Scientist: The target is a putative beta-lactamase-inhibitor-like PepSY-like domain-containing protein from Brachyspira: MTNSLNLFIKITPSQLPENIRRFIASNYSKAKIVYIDKVKDQYEIKLSNGTYINFDKNGAWNYISSDDKLSENILPKTIASKIKNIMKKYNNAYVFEISKRIEFYRIRLTNSLEICIKNNGQLIIA

The starting design is a 64-residue minibinder: MLSPEEIAEFYEALKEELGEEKARKIASYASLDPEAVEALKRQGITMQEMKVALRIKDRIRRRR

Modelled complex:
């Protein structure tokens, strides 16, 4: 059995970089931090409202998921507007996962659909 | 695509969170594309369990 080197360290909220703490206080003021896993230069945070957020070493989020519908307020307006238009097509689905990559956002819906949107708002047809 | 080593990590993390039976089912559909998700739903995997699997897979890919 291969030992997966998932070497994470539980840290306390006071050990988070200040910009990450501010991001959470600004965008998730009603939720509490359940735990923080630090792996290399990444921080994975679970919030009490069922949200998971991953931040890189510079304090920029690159992954967010939720047990429920995700708020699009943390997205650039161009991306949020594009998603809003796409979601008009899907009455019974919602966005629960967003990954930020270098050149695009990957969005996942509860109907299994995965949508990739370039930073300028153009859809990538997979 | 996940490497064989990453698939093993995926399975072990799934087993810890969802138990061995569901981990086995999900790991046999590790692509988690829409067809895989639909097949897993027919085998009794809930959407919430699917979300756990998707999060774990993305975590593994982020470490590359």
């Amino acid at each position: 059995m291969t030992n997966s080197l998932n070497l994470f360290i539980k840290i306390t909220p006071s050990q988070l970089p200040e910009n990450i703490r501010r991001f959470i206080a600004s965008n998730y003021s009603k939720a509490k931090i359940v735990y923080i896993d630090k792996v290399k230069d990444q921080y994975e945070i679970k919030l009490s409202n069922g949200t998971y957020i991953n931040f890189d070493k510079n304090g920029a989020w690159n992954y967010i998921s939720s047990d429920d519908k995700l708020s699009e307020n943390i997205l650039p307006k161009t991306i949020a507007s594009k998603i809003k238009n796409i979601m008009k097509k899907y009455n019974n689905a919602y966005v629960f996962e967003i990954s930020k990559r270098i050149e695009f956002y990957r969005i996942r819906l509860t109907n299994s659909l995965e949508i990739c949107i370039k930073n300028n708002g153009q859809l990538i047809i997979a | 695509m996940l490497s064989p080593e990453e698939i093993a990590e995926f399975y072990e993390a799934l087993k810890e969170e969802l138990g061995e039976e569901k981990a086995r089912k999900i790991a046999s559909y590790a692509s988690l594309d829409p067809e895989a998700v639909e097949a897993l739903k027919r085998q009794g995997i809930t959407m919430q369990e699917m979300k756990v699997a998707l999060r774990i897979k993305d975590r593994i890919r982020r470490r590359r």

How does it sit?

Colleague: All structures and outcomes here are computed predictions, not assay results. The binder lays helix 4 across the target's strands. Its Lys51 and Leu54 rest on target Phe96, its Arg55 lies against target Tyr52 and Tyr63, and its Asp58 pairs with target Arg101. Binder Arg59 and Arg62 form salt bridges with target Glu44, while helix 3 leans on target Ser112.

Scientist: What does Met47Tyr do in the binder's helix 4?

Colleague: Predicted binding is reduced. Methionine only grazes target Thr110, and the tyrosine cannot be placed reliably, so the contacts leave the loss unexplained.

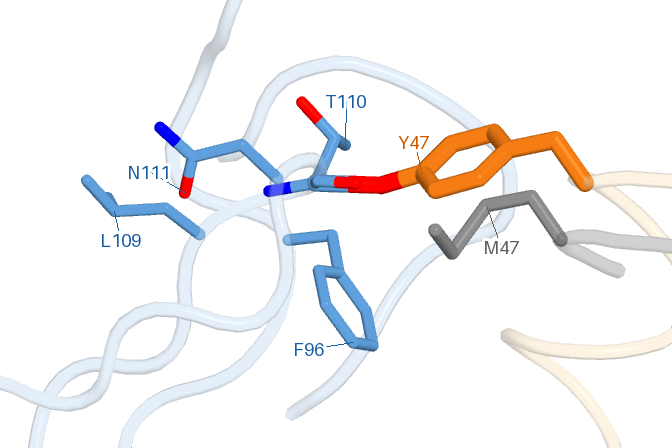
Met47Tyr near target Phe96 and Thr110, with the old side chain gray, the new one orange and target residues blue. The close-ups each come from a single predicted structure, whose polar contacts are dashed; the text follows the consensus of the predictions, so the two can differ.

Scientist: And Arg55Ile, along the same helix?

Colleague: That variant is predicted to bind more weakly. Arginine lies against target Tyr52 and Tyr63. Isoleucine's placement is uncertain, but a short, branched chain probably cannot replace a long, cationic one against aromatic rings.

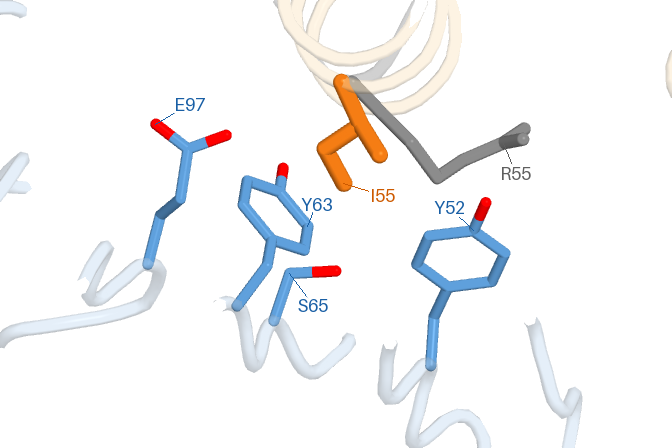
Arg55Ile with target Tyr52 and Tyr63.

Scientist: What about Asp58Gln, a turn further on?

Colleague: Predicted binding is essentially unchanged. Aspartate touches target Tyr63, hydrogen-bonds to Ser99 and pairs with Arg101. Glutamine loses the charge but might still hydrogen-bond, though no dependable structure shows this.

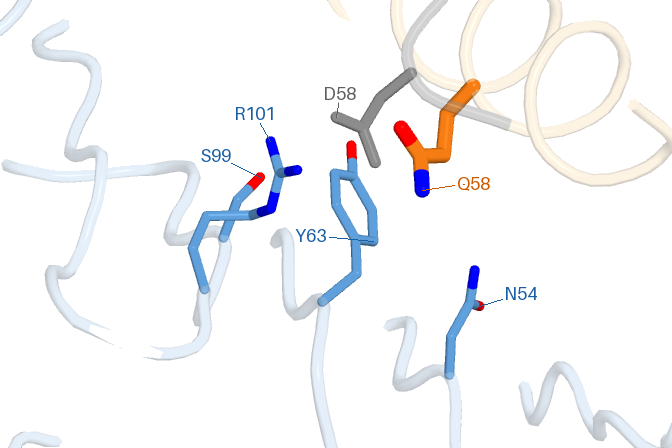
Asp58Gln with target Tyr63, Ser99 and Arg101.

Scientist: How does Met47Thr fare?

Colleague: It reduces predicted binding, and the threonine's position is unresolved. Since both a larger and a smaller residue do worse, methionine's flexible, nonpolar chain may matter more than its light touch on target Thr110 suggests.

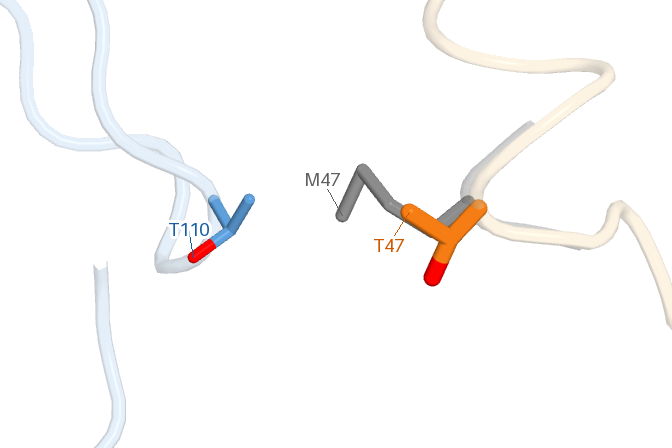
Met47Thr laid onto the earlier design's pose, beside target Thr110.

Scientist: And Arg59His?

Colleague: Weaker binding is predicted. This helix 4 arginine forms a salt bridge with target Glu44. Histidine has no settled placement, but being shorter and mostly neutral, it probably gives up that pairing.

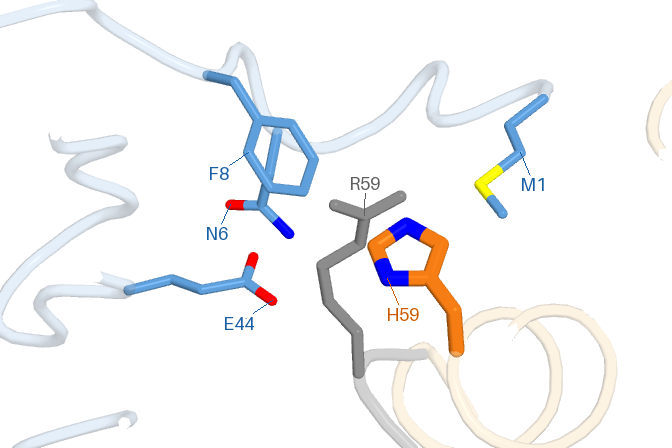
Arg59His with target Phe8 and Glu44.

Scientist: What happens with Pro34Gln, in helix 3?

Colleague: Predicted binding stays about level. Proline rests on target Ser112, whereas glutamine just brushes Ser112 and Leu113, suggesting that this contact contributes little.

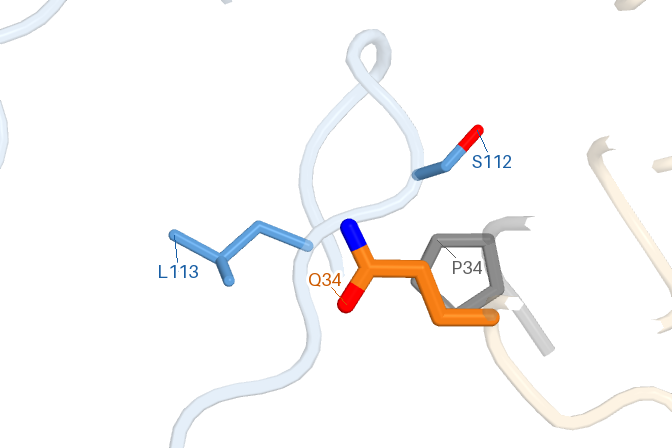
Pro34Gln with target Ser112 and Leu113.

Scientist: What about Arg55Lys?

Colleague: Predicted binding is reduced. Lysine cannot be located with confidence, but keeping the positive charge is apparently not enough. Arginine's flat guanidinium group may be what suits target Tyr52 and Tyr63.

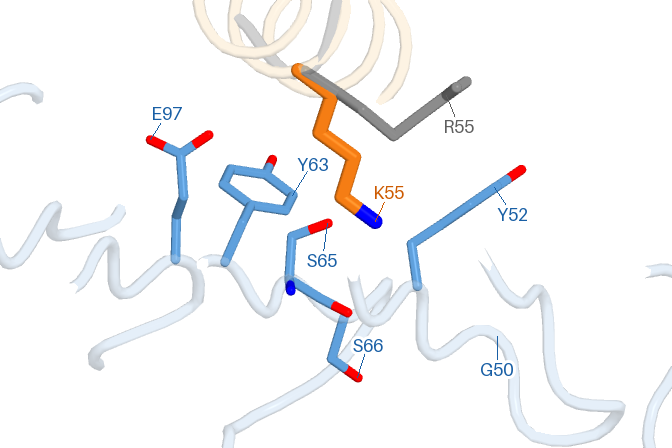
Arg55Lys laid onto the earlier design's pose, with target Tyr52 and Tyr63.

Scientist: And Val37Ser, in helix 3?

Colleague: It makes little difference to predicted binding. Valine sits against target Ser112, and although serine's position is unclear, that nonpolar contact seems dispensable. The starting design remains the best design so far.

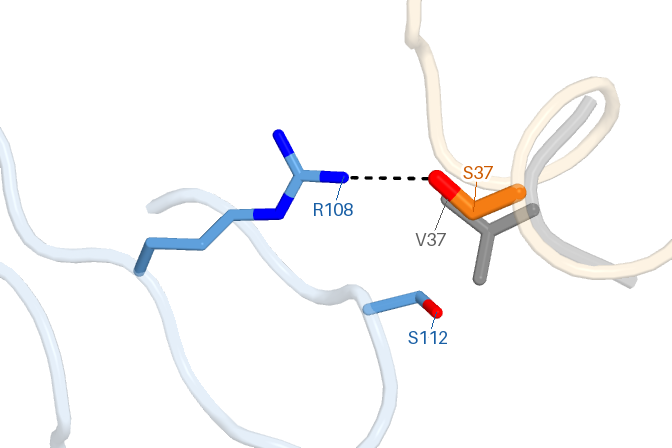
Val37Ser with target Arg108 and Ser112.

Scientist: What does Arg63Asn do at the end of helix 4?

Colleague: Predicted binding is improved. Arginine only skims target Asn6, Val39 and Lys40. Asparagine settles against Val39, and its backbone hydrogen-bonds to Lys40. A compact, neutral residue may fit more easily beside that lysine. The substitution is carried forward.

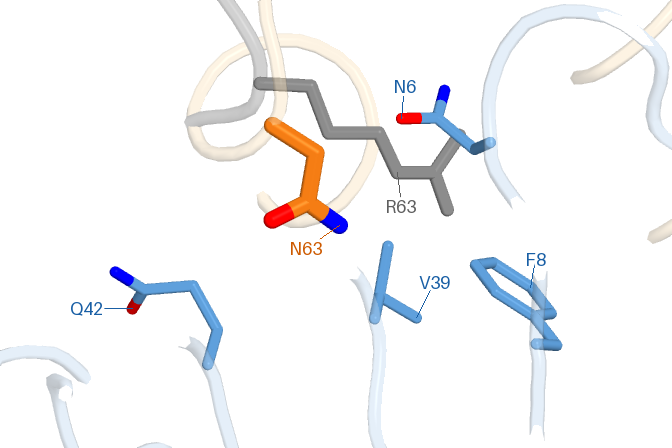
Arg63Asn with target Asn6, Phe8 and Val39.

Scientist: On that background, what about Arg55Glu?

Colleague: It is predicted to bind much more weakly. In the best design so far, arginine lies against target Tyr52 and Tyr63 and also hydrogen-bonds to Tyr52. Glutamate has no trustworthy placement, but it probably forfeits those interactions, and its negative charge is poorly suited to aromatic faces.

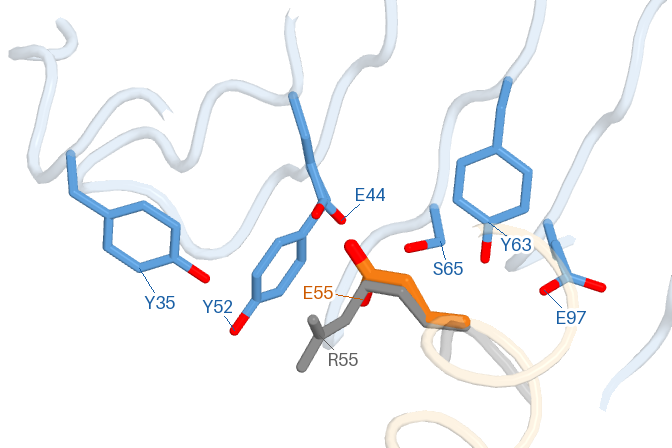
Arg55Glu laid onto the earlier design's pose, with target Glu44, Tyr52, Tyr63 and Glu97.

Scientist: And Arg55Asp?

Colleague: Predicted binding is again sharply reduced. Aspartate's contacts are uncertain, but it has even less reach toward the tyrosines. Both acids may also be repelled by nearby target Glu44 and Glu97.

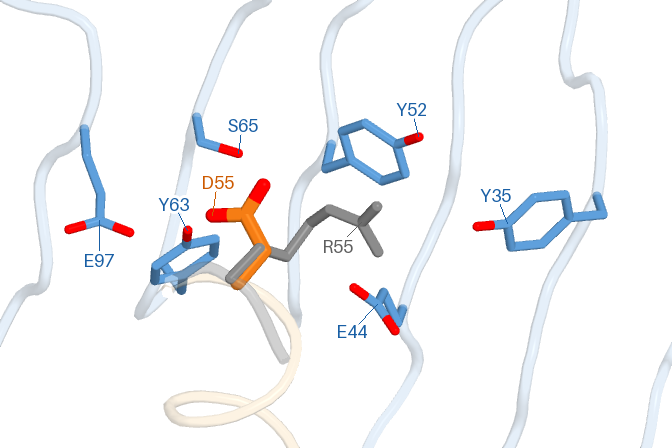
Arg55Asp laid onto the earlier design's pose, with target Glu44, Tyr52, Tyr63 and Glu97.

Scientist: How about the neighboring Leu54Arg?

Colleague: Much weaker binding is predicted. Leucine nestles against target Phe96 and Arg108. The new arginine cannot be placed reliably, but it plausibly spoils nonpolar packing and brings a like charge toward Arg108.

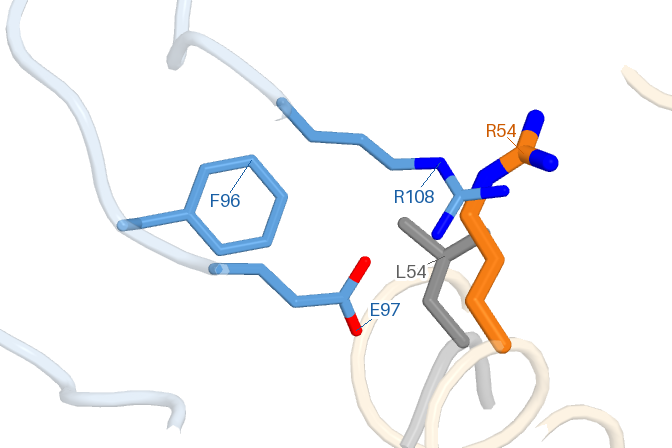
Leu54Arg with target Phe96 and Arg108.

Scientist: What does Arg61Glu do?

Colleague: This variant is predicted to bind more tightly. Binder Arg61, late in helix 4, sits near target Arg101 in the starting design and has no stable partner in the best design so far. Glutamate forms salt bridges with target Arg101 and Arg106, which probably explains the gain.

Elsewhere, binder Glu9 gains a hydrogen bond to target Ser4, while those from binder Gln48, Lys51 and Asn63 to target Asp67, Tyr94 and Lys40, respectively, disappear. Arg61Glu is kept alongside Arg63Asn.

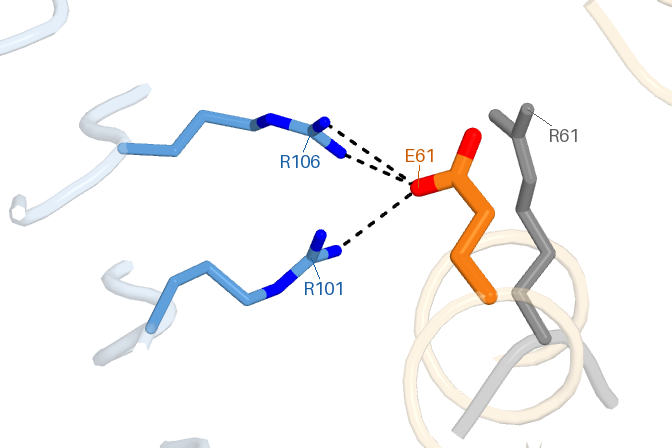
Arg61Glu with target Arg101 and Arg106.

Scientist: And Val37Ala?

Colleague: Predicted binding is about the same, so valine stays. Either residue only grazes target Ser112. Binder Arg55 gains a hydrogen bond to target Tyr52, and binder Glu9 loses its bond to target Ser4.

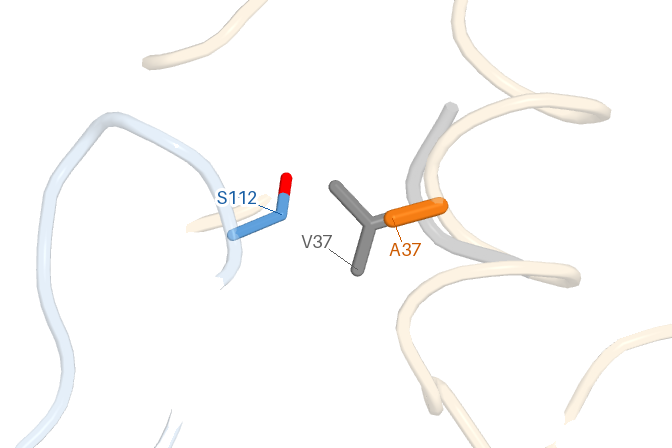
Val37Ala beside target Ser112.

Scientist: What about Leu54Tyr?

Colleague: It improves predicted binding. Tyrosine meets the same target residues as leucine, Phe96 and Arg108, but its ring may offer them a broader surface. Binder Lys51 and Arg55 regain hydrogen bonds to target Tyr94 and Tyr52, respectively, while binder Glu9 lets go of target Ser4. This becomes the best design so far.

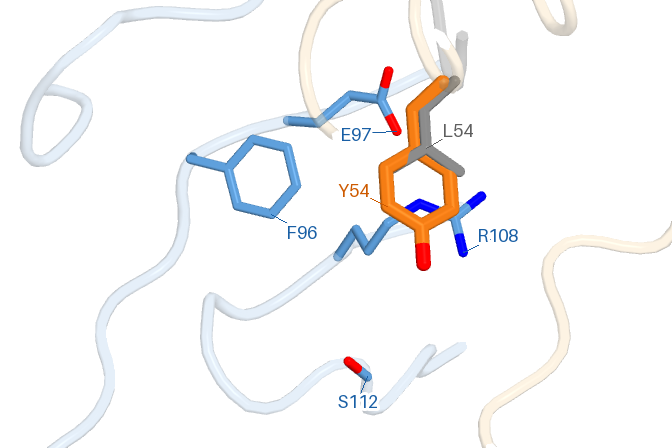
Leu54Tyr with target Phe96 and Arg108.

Scientist: And Tyr54Ile?

Colleague: Predicted binding is greatly reduced. Isoleucine still touches target Phe96 and Arg108, so shape probably matters beyond simply making contact. Binder Arg55 loses its hydrogen bond to target Tyr52, and binder Asp58 comes near the like-charged target Glu97. A new backbone hydrogen bond from binder Leu32 to target Arg108, and packing of binder Val37 against target Ser112, apparently cannot compensate.

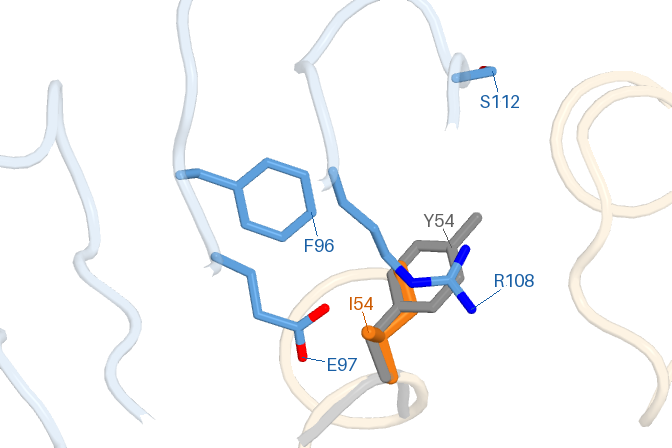
Tyr54Ile with target Phe96, Glu97 and Arg108.

Scientist: How does Glu61Phe fare?

Colleague: It is predicted to bind more weakly. The salt bridges to target Arg101 and Arg106 vanish, and phenylalanine finds no lasting partner, which supports a role for negative charge here. Packing also shifts: binder Val37 meets target Ser112, binder Arg59 moves from target Phe8 onto Glu44, and binder Arg62 leaves target Tyr63.

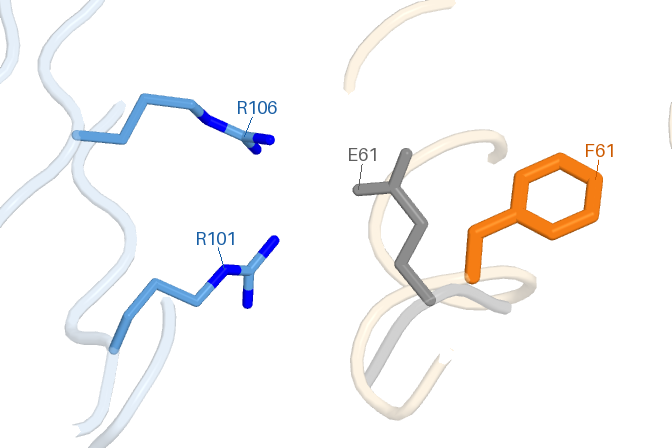
Glu61Phe with target Arg101 and Arg106.

Scientist: What about Ala8Leu, in helix 1?

Colleague: Predicted binding is effectively unchanged. Neither residue makes consistent contact with the target, and the substitution is not kept.

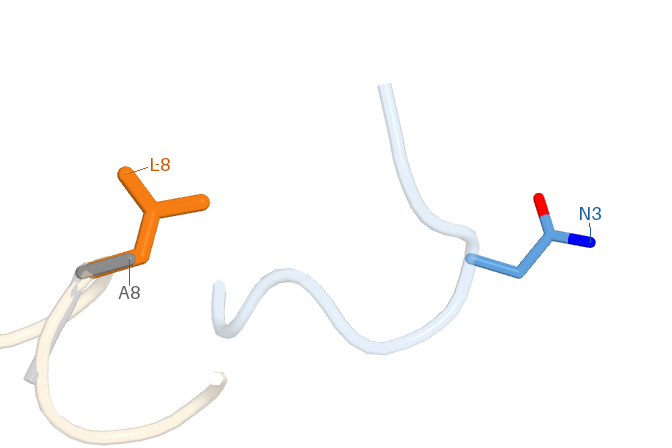
Ala8Leu with target Asn3.

Scientist: Which design is best overall?

Colleague: The one combining Leu54Tyr, Arg61Glu and Arg63Asn. Its predicted binding is greatly improved over the start, and its interface is modelled with confidence. Its sequence is: MLSPEEIAEFYEALKEELGEEKARKIASYASLDPEAVEALKRQGITMQEMKVAYRIKDRIERNR

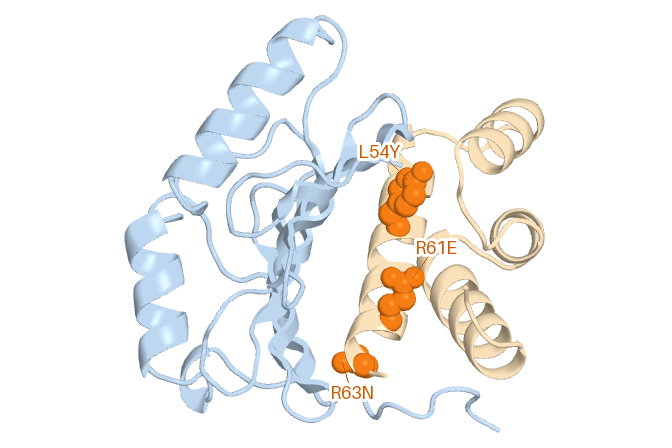
The final complex, with the target pale blue, the binder pale orange and the side chains changed by Leu54Tyr, Arg61Glu and Arg63Asn as orange spheres.

Scientist: So what does this target want from a binder?

Colleague: The predictions favor an interface carried by helix 4. At its center, they prefer tyrosine at binder position 54, against target Phe96 and Arg108, and arginine at 55, against target Tyr52 and Tyr63. They also favor complementary charges, with arginine at 59 for target Glu44 and glutamate at 61 for target Arg101 and Arg106. Methionine suits 47, beside target Thr110, and a small, neutral asparagine suits 63, near target Lys40. Binder Lys51, Asp58 and Arg62 add modelled contacts, although 58 tolerates glutamine in the starting design and no variant tests the other two.

The predictions argue most strongly against acids at 55 and arginine or isoleucine at 54. They also disfavor lysine or isoleucine at 55, histidine at 59, arginine or phenylalanine at 61, and tyrosine or threonine at 47. The substitutions at 8, 34 and 37 make little predicted difference.